Stepwise mutation of an antibody Fv against an Ereboglobus carrier domain protein

The target was a carrier domain-containing protein from Ereboglobus, possibly a single domain of it: MSPQQPDTNPSEKLSRYEPEVREAYARYCETGDVDAVQIVIIAMVREHLPKPSDAPITDEQKLVEDLGYDSLAVAEVVFAIEDTFGLRIETSEIMQISTVGSLKEFIAKKLGPKNE

The starting Fv, numbered sequentially along its heavy (H:) and light (L:) chains, with target residues left unprefixed: VH: EVQLQESGPSLVKPSQTLSLTCSVTGDSIFAHQPSWIRKFPGNKLEYMGYIQGNGDKTYHPSLKSRISITRDTSKNQHYLQLSSVTTEDTATYYCANATMKYWGEGTLVTVSA VL: DIVLTQSPATLSVTPGDSVSLSCRASQSVLLFLHWYQQKSHESPRLLIKYTFFKQSGIPSRFSGSGSGTDFTLSINSVETEDFGMYFCQQDFEGTETFGGGTKLEIK

All structures and binding effects described here were predicted, not measured.

The first step, H:N54S/L:K54Y, lowered the predicted affinity. H:Ser54 in CDR-H2 kept the asparagine's backbone hydrogen bond to Lys110, while L:Tyr54 in CDR-L2 gave up the lysine's faint contact with Phe79. Nearby, L:Lys49 lost its salt bridge to Glu82 and L:Phe52 came off Leu72, which may have mattered more. The starting design remained the running best.

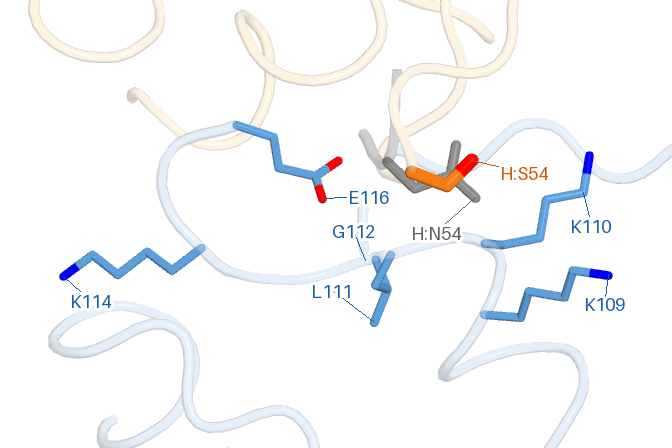
H:N54S near Lys110, Leu111 and Lys114, with the old side chain gray, the new one orange and target residues blue. Dashes in these pictures mark polar contacts in a single prediction; the description keeps to bonds found in a majority of the models.

For H:G55R/H:K101N/L:L30W, the predicted call was that binding went down. H:Arg55 gained a salt bridge to Glu116, and L:Trp30 merely traded a glancing contact with Met95 for one with Ser71. In CDR-H3, the neutral H:Asn101 escaped the lysine's unfavorable proximity to Lys13 but lost its salt bridge to Asp83. The pose shifted and H:Phe30 left Gly86, so the new ion pair apparently did not cover the losses.

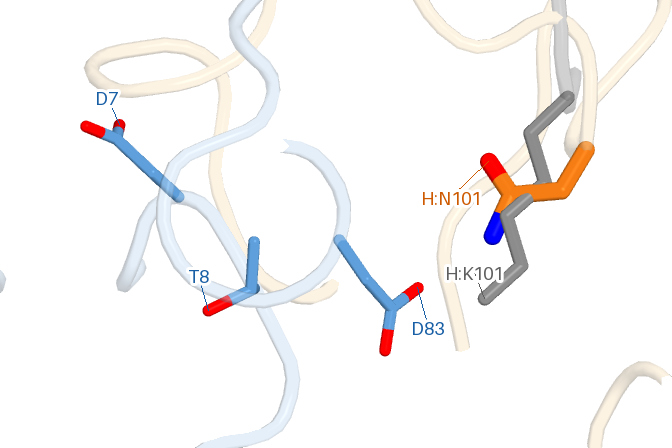
H:K101N with Asp7, Thr8 and Asp83.

The H:K101G/L:Y50R variant was dropped as a weaker predicted binder. L:Tyr50 in CDR-L2 had lain against Ala75, Val78, Phe79 and Glu82, hydrogen-bonding to the glutamate. Arginine paired with Glu82 but lost the packing, suggesting that charge was a poor substitute for a ring on this largely nonpolar helical face. Glycine also removed the Asp83 salt bridge, however, and the pose moved, so the cost could not be apportioned.

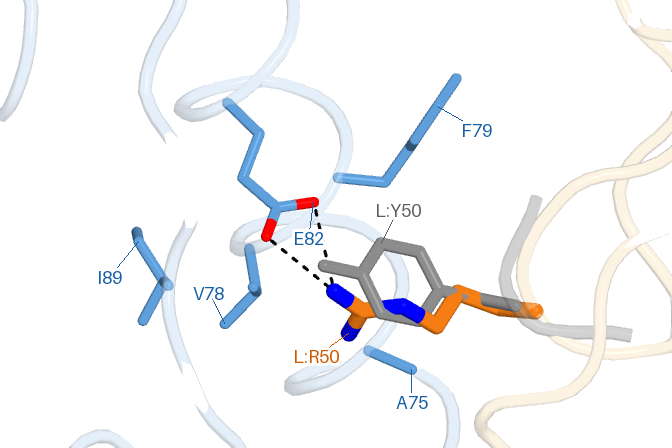
L:Y50R with Ala75, Val78, Phe79 and Glu82.

With L:Y50K/L:Q55W, affinity was expected to fall sharply. The tyrosine and L:Gln55 had both rested on Phe79. The variant could not be placed reliably on the target, leaving no new contacts to interpret, but a charge on the nonpolar patch and a bulky indole nearby were both plausible liabilities.

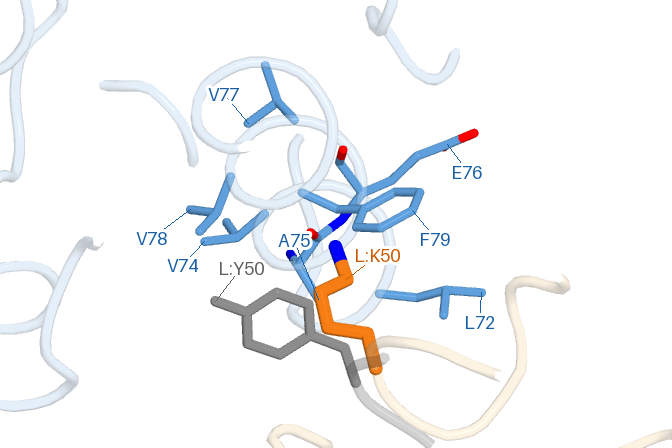
L:Y50K laid onto the earlier design's pose, with Ala75, Val78 and Phe79.

Where H:G53L/L:D91T was introduced, modelled affinity climbed. H:Gly53 in CDR-H2 had only grazed Lys110 and Gly112, whereas leucine supplied a hydrophobic side chain that packed against Leu111. L:Thr91 in CDR-L3 shed a charge and kept the backbone hydrogen bond to the target's Thr91. Elsewhere, H:Thr99 settled on Gly86, L:Leu31 on Ala75 and L:Phe92 on Met95. The added packing seemed to outweigh the loss of the bridge from H:Lys101 to Asp83, and this became the running best.

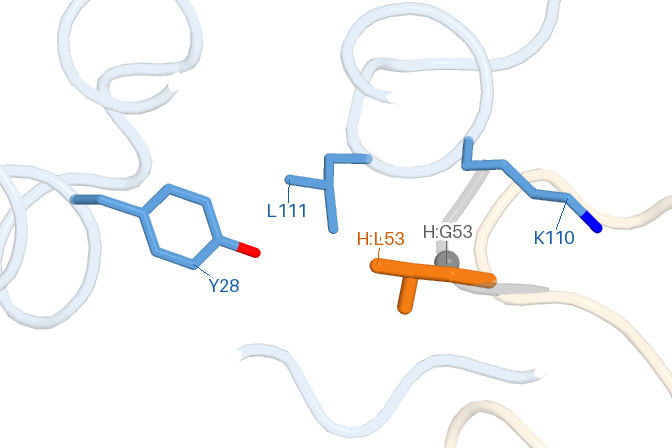
H:G53L with Tyr28, Lys110 and Leu111.

The call for H:A98G/L:Y50L was a steep drop in computed binding. L:Leu50 still reached Ala75 and Phe79, but lost Val78 and the hydrogen bond to Glu82, hinting that hydrophobicity alone was insufficient here. H:Gly98 in CDR-H3 gained a backbone hydrogen bond to Arg88, though it may also have loosened the loop. The pose changed, separating H:Gln52 from Lys110 and H:Thr99 from Gly86.

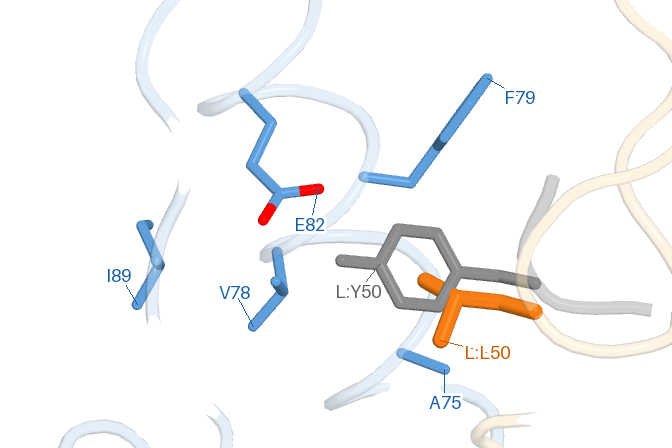
L:Y50L with Ala75, Val78, Phe79 and Glu82.

The H:Y50S/L:L30F variant brought neither gain nor loss in predicted binding and was not kept. H:Tyr50 in CDR-H2 had packed on Arg88 and Glu90 and hydrogen-bonded to the latter, while the short serine hardly reached either. L:Phe30 made no lasting contact. A new backbone hydrogen bond from H:Ala98 to Arg88, with packing of H:Ile29 on Gln4, may have compensated.

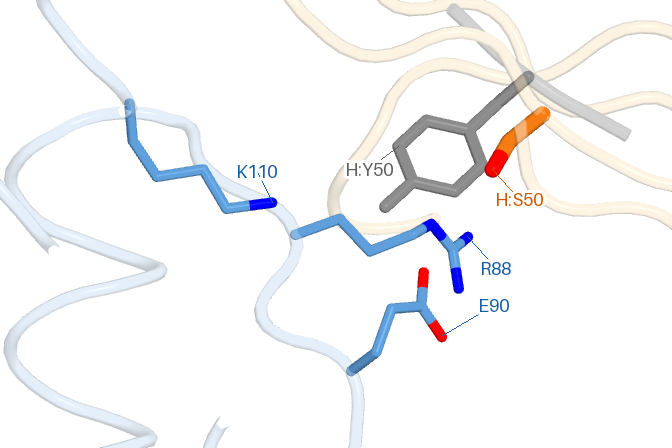
H:Y50S with Arg88, Glu90 and Lys110.

With H:N54Y/L:Y50W/L:E96Y, a large decrease in affinity was expected, and no trustworthy pose emerged. The mutations put a ring where H:Asn54 had skirted Lys109, Lys110 and Lys114, and removed the salt bridge from L:Glu96 in CDR-L3 to Arg88. Tryptophan kept L:50 aromatic, but with a different shape and no hydroxyl for Glu82. Any of these could have contributed.

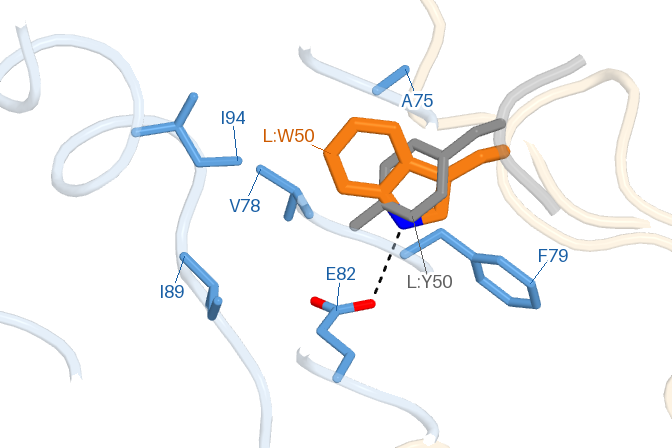
L:Y50W with Val78, Phe79, Glu82 and Ile94.

When H:K101R/H:Y102R was made in CDR-H3, predicted affinity slipped. H:Lys101 was by then paired with Asp7, and H:Tyr102 packed on that aspartate and hydrogen-bonded to its backbone. Both arginines formed salt bridges to Asp7, but the tyrosine's contacts were gone. Extra charge directed at a probably mobile terminal segment seemed a poor exchange.

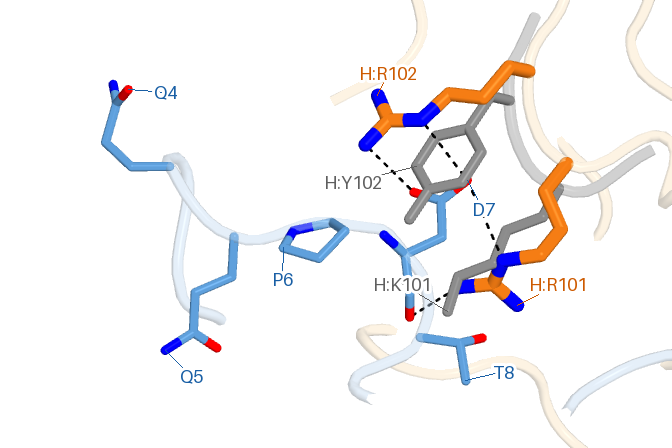
H:K101R/H:Y102R with Pro6, Asp7 and Thr8.

For H:A31R/H:T99S, the computed call was that binding went up, making this the running best. Neither alanine nor arginine at H:31 in CDR-H1 held a steady contact at this stage, and H:Ser99 sat on Gly86 as threonine had. The direct contacts therefore did not explain the gain. A subtle reseating may have, since H:Lys101 recovered Asp83, L:Phe32 reached Met95 and L:Phe53 packed on Leu72, although L:Leu31 lost its packing on Ala75.

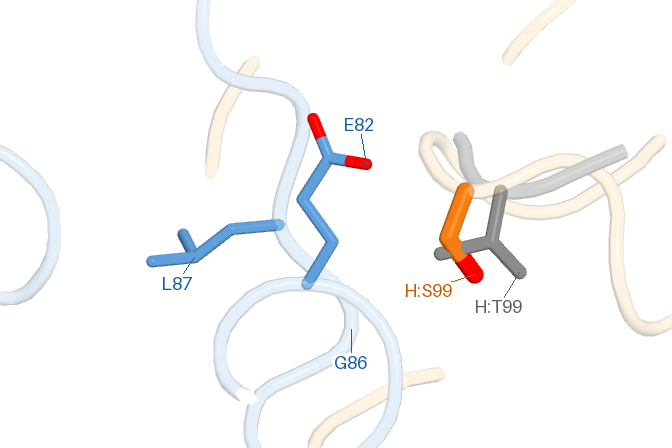
H:T99S with Glu82, Gly86 and Leu87.

The H:N54D/H:K101R variant was discarded, being predicted to bind less well. H:Arg101 reproduced the lysine's salt bridges to Asp7 and Asp83 and its closeness to Lys13. An aspartate might have seemed suited to Lys109 and Lys110, but H:Asp54 only brushed Lys109 and formed no ion pair. These small differences offered no clear explanation.

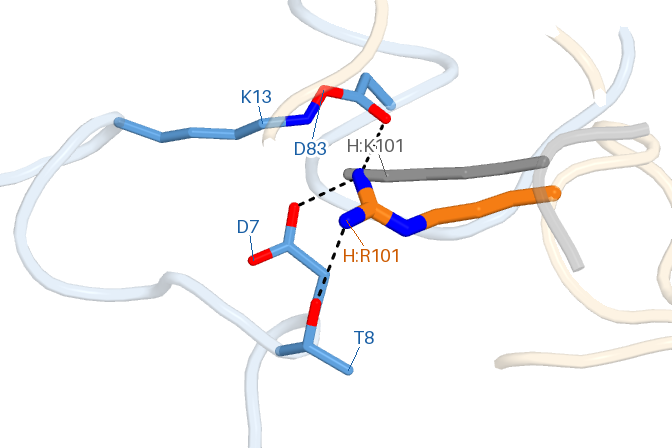
H:K101R with Asp7, Lys13 and Asp83.

With H:N54D/H:S99T/L:F53L, affinity was expected to decrease. L:Phe53 in CDR-L2 had spanned Leu72, Ala75, Glu76 and Phe79, and the smaller leucine held only Glu76 and Phe79. H:Asp54 made no stable contact, while the restored H:Thr99 packed on Glu82 as well as Gly86. L:Phe32 also left Met95, and H:Phe30 left Gly86. Thinner packing was a reasonable explanation, though the other mutations could have shared the blame with the leucine.

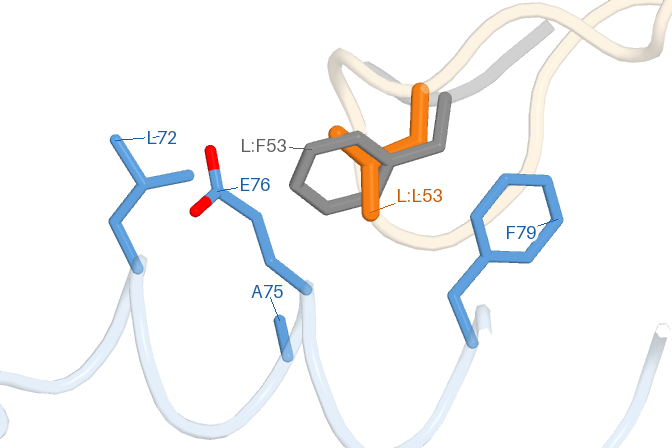
L:F53L with Leu72, Ala75, Glu76 and Phe79.

Where H:Q33E/L:L31I/L:E96D was introduced, predicted affinity rose, giving a new running best. H:Gln33 in CDR-H1 had hydrogen-bonded to the backbone of Gly86. H:Glu33 engaged that loop more fully, bonding backbone to backbone with Gly86, packing on Leu87 and hydrogen-bonding to the Arg88 backbone, whose amide suits a carboxylate acceptor. The shorter L:Asp96 kept the Arg88 salt bridge without crowding the like-charged Glu90, while L:Ile31 remained peripheral. H:Ala98 replaced H:Tyr47 in packing on Arg88, and L:Tyr50 reached Ile94. Both acidic residues plausibly helped, but neither was tested alone.

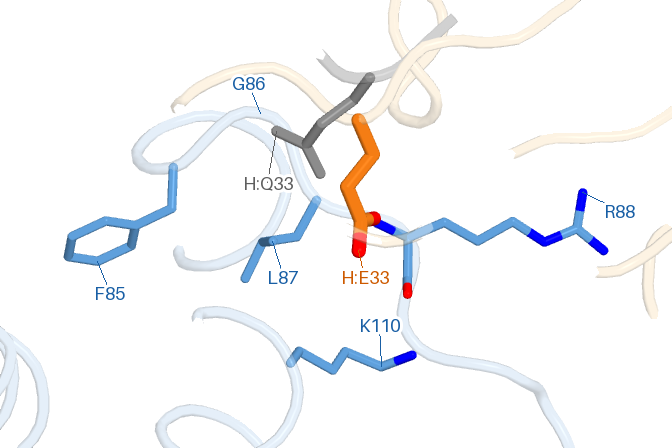
H:Q33E with Gly86, Leu87 and Arg88.

The call for H:H32Q/H:T58K was that computed binding stayed flat, and the running best stood. Glutamine at H:32 in CDR-H1 only grazed Gly86, as histidine had. H:Lys58 in CDR-H2 came just within reach of Glu90, where threonine had made no contact, but formed no salt bridge.

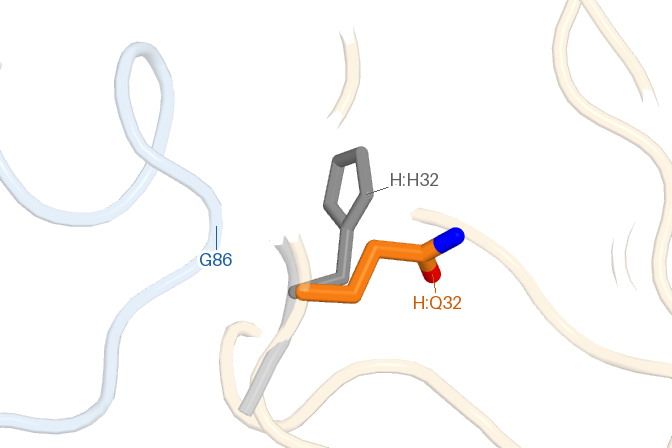
H:H32Q beside Gly86.

The H:Y50D/L:F32N/L:F52W variant was dropped as a much weaker predicted binder, with no dependable pose. Asparagine removed the CDR-L1 ring that had covered Thr91, Ile94 and Met95, and tryptophan enlarged the residue lying on Leu72. Since serine had been tolerated at H:50, losing that tyrosine seemed an insufficient explanation, although an aspartate might have repelled Glu90. Putting a polar side chain against the Ile94 and Met95 patch was another likely cost.

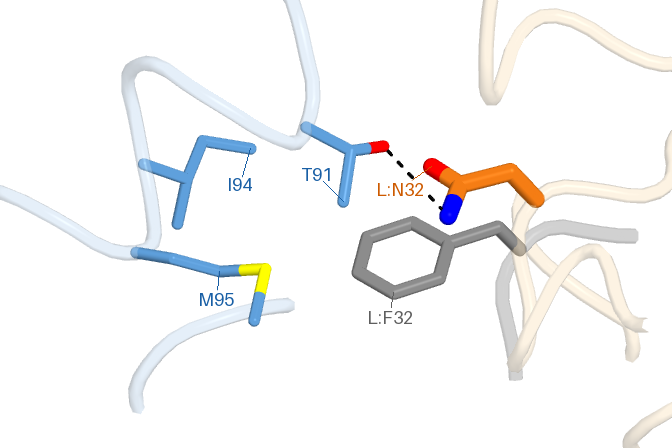
L:F32N with Thr91, Ile94 and Met95.

The best design overall carried H:A31R/H:Q33E/H:G53L/H:T99S and L:L31I/L:D91T/L:E96D. It had a confidently modelled interface and was predicted to bind far better than the starting Fv: VH: EVQLQESGPSLVKPSQTLSLTCSVTGDSIFRHEPSWIRKFPGNKLEYMGYIQLNGDKTYHPSLKSRISITRDTSKNQHYLQLSSVTTEDTATYYCANASMKYWGEGTLVTVSA VL: DIVLTQSPATLSVTPGDSVSLSCRASQSVLIFLHWYQQKSHESPRLLIKYTFFKQSGIPSRFSGSGSGTDFTLSINSVETEDFGMYFCQQTFEGTDTFGGGTKLEIK

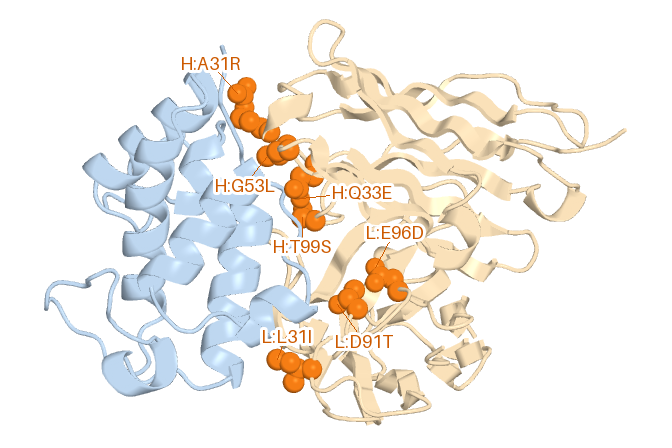
The final complex, with the target pale blue, the binder pale orange and side chains that differ from the start as orange spheres.

The predictions favored light-chain aromatics over the target's helical surface. L:Tyr50 covered Ala75, Val78, Phe79 and Ile94 while hydrogen-bonding to Glu82, and every variant replacing it, whether with Arg, Lys, Leu or Trp, fared worse, though always alongside other mutations. L:Phe52 and L:Phe53 covered Leu72 and its surroundings, and L:Phe32 covered Thr91, Ile94 and Met95. At the edge, L:Lys49 paired with Glu82.

Along the loop from Gly86 to Glu90, the models favored H:Glu33 for backbone hydrogen bonds, the small H:Ala98 and H:Ser99 for close packing, and a short acid at L:96 to reach Arg88 while avoiding Glu90. They also favored a leucine at H:53 against Leu87 and Leu111, and a threonine at L:91 that preserved the backbone bond to the target's Thr91. H:Arg31 packed on Tyr28 and Cys29 in the final model. H:Tyr50 looked more negotiable than its contacts implied, whereas no variant replacing H:Asn54 or H:Lys101 held its ground. Above all, the predictions argued against shrinking or polarizing the light-chain rings, or giving up packing for salt bridges to the target's ends.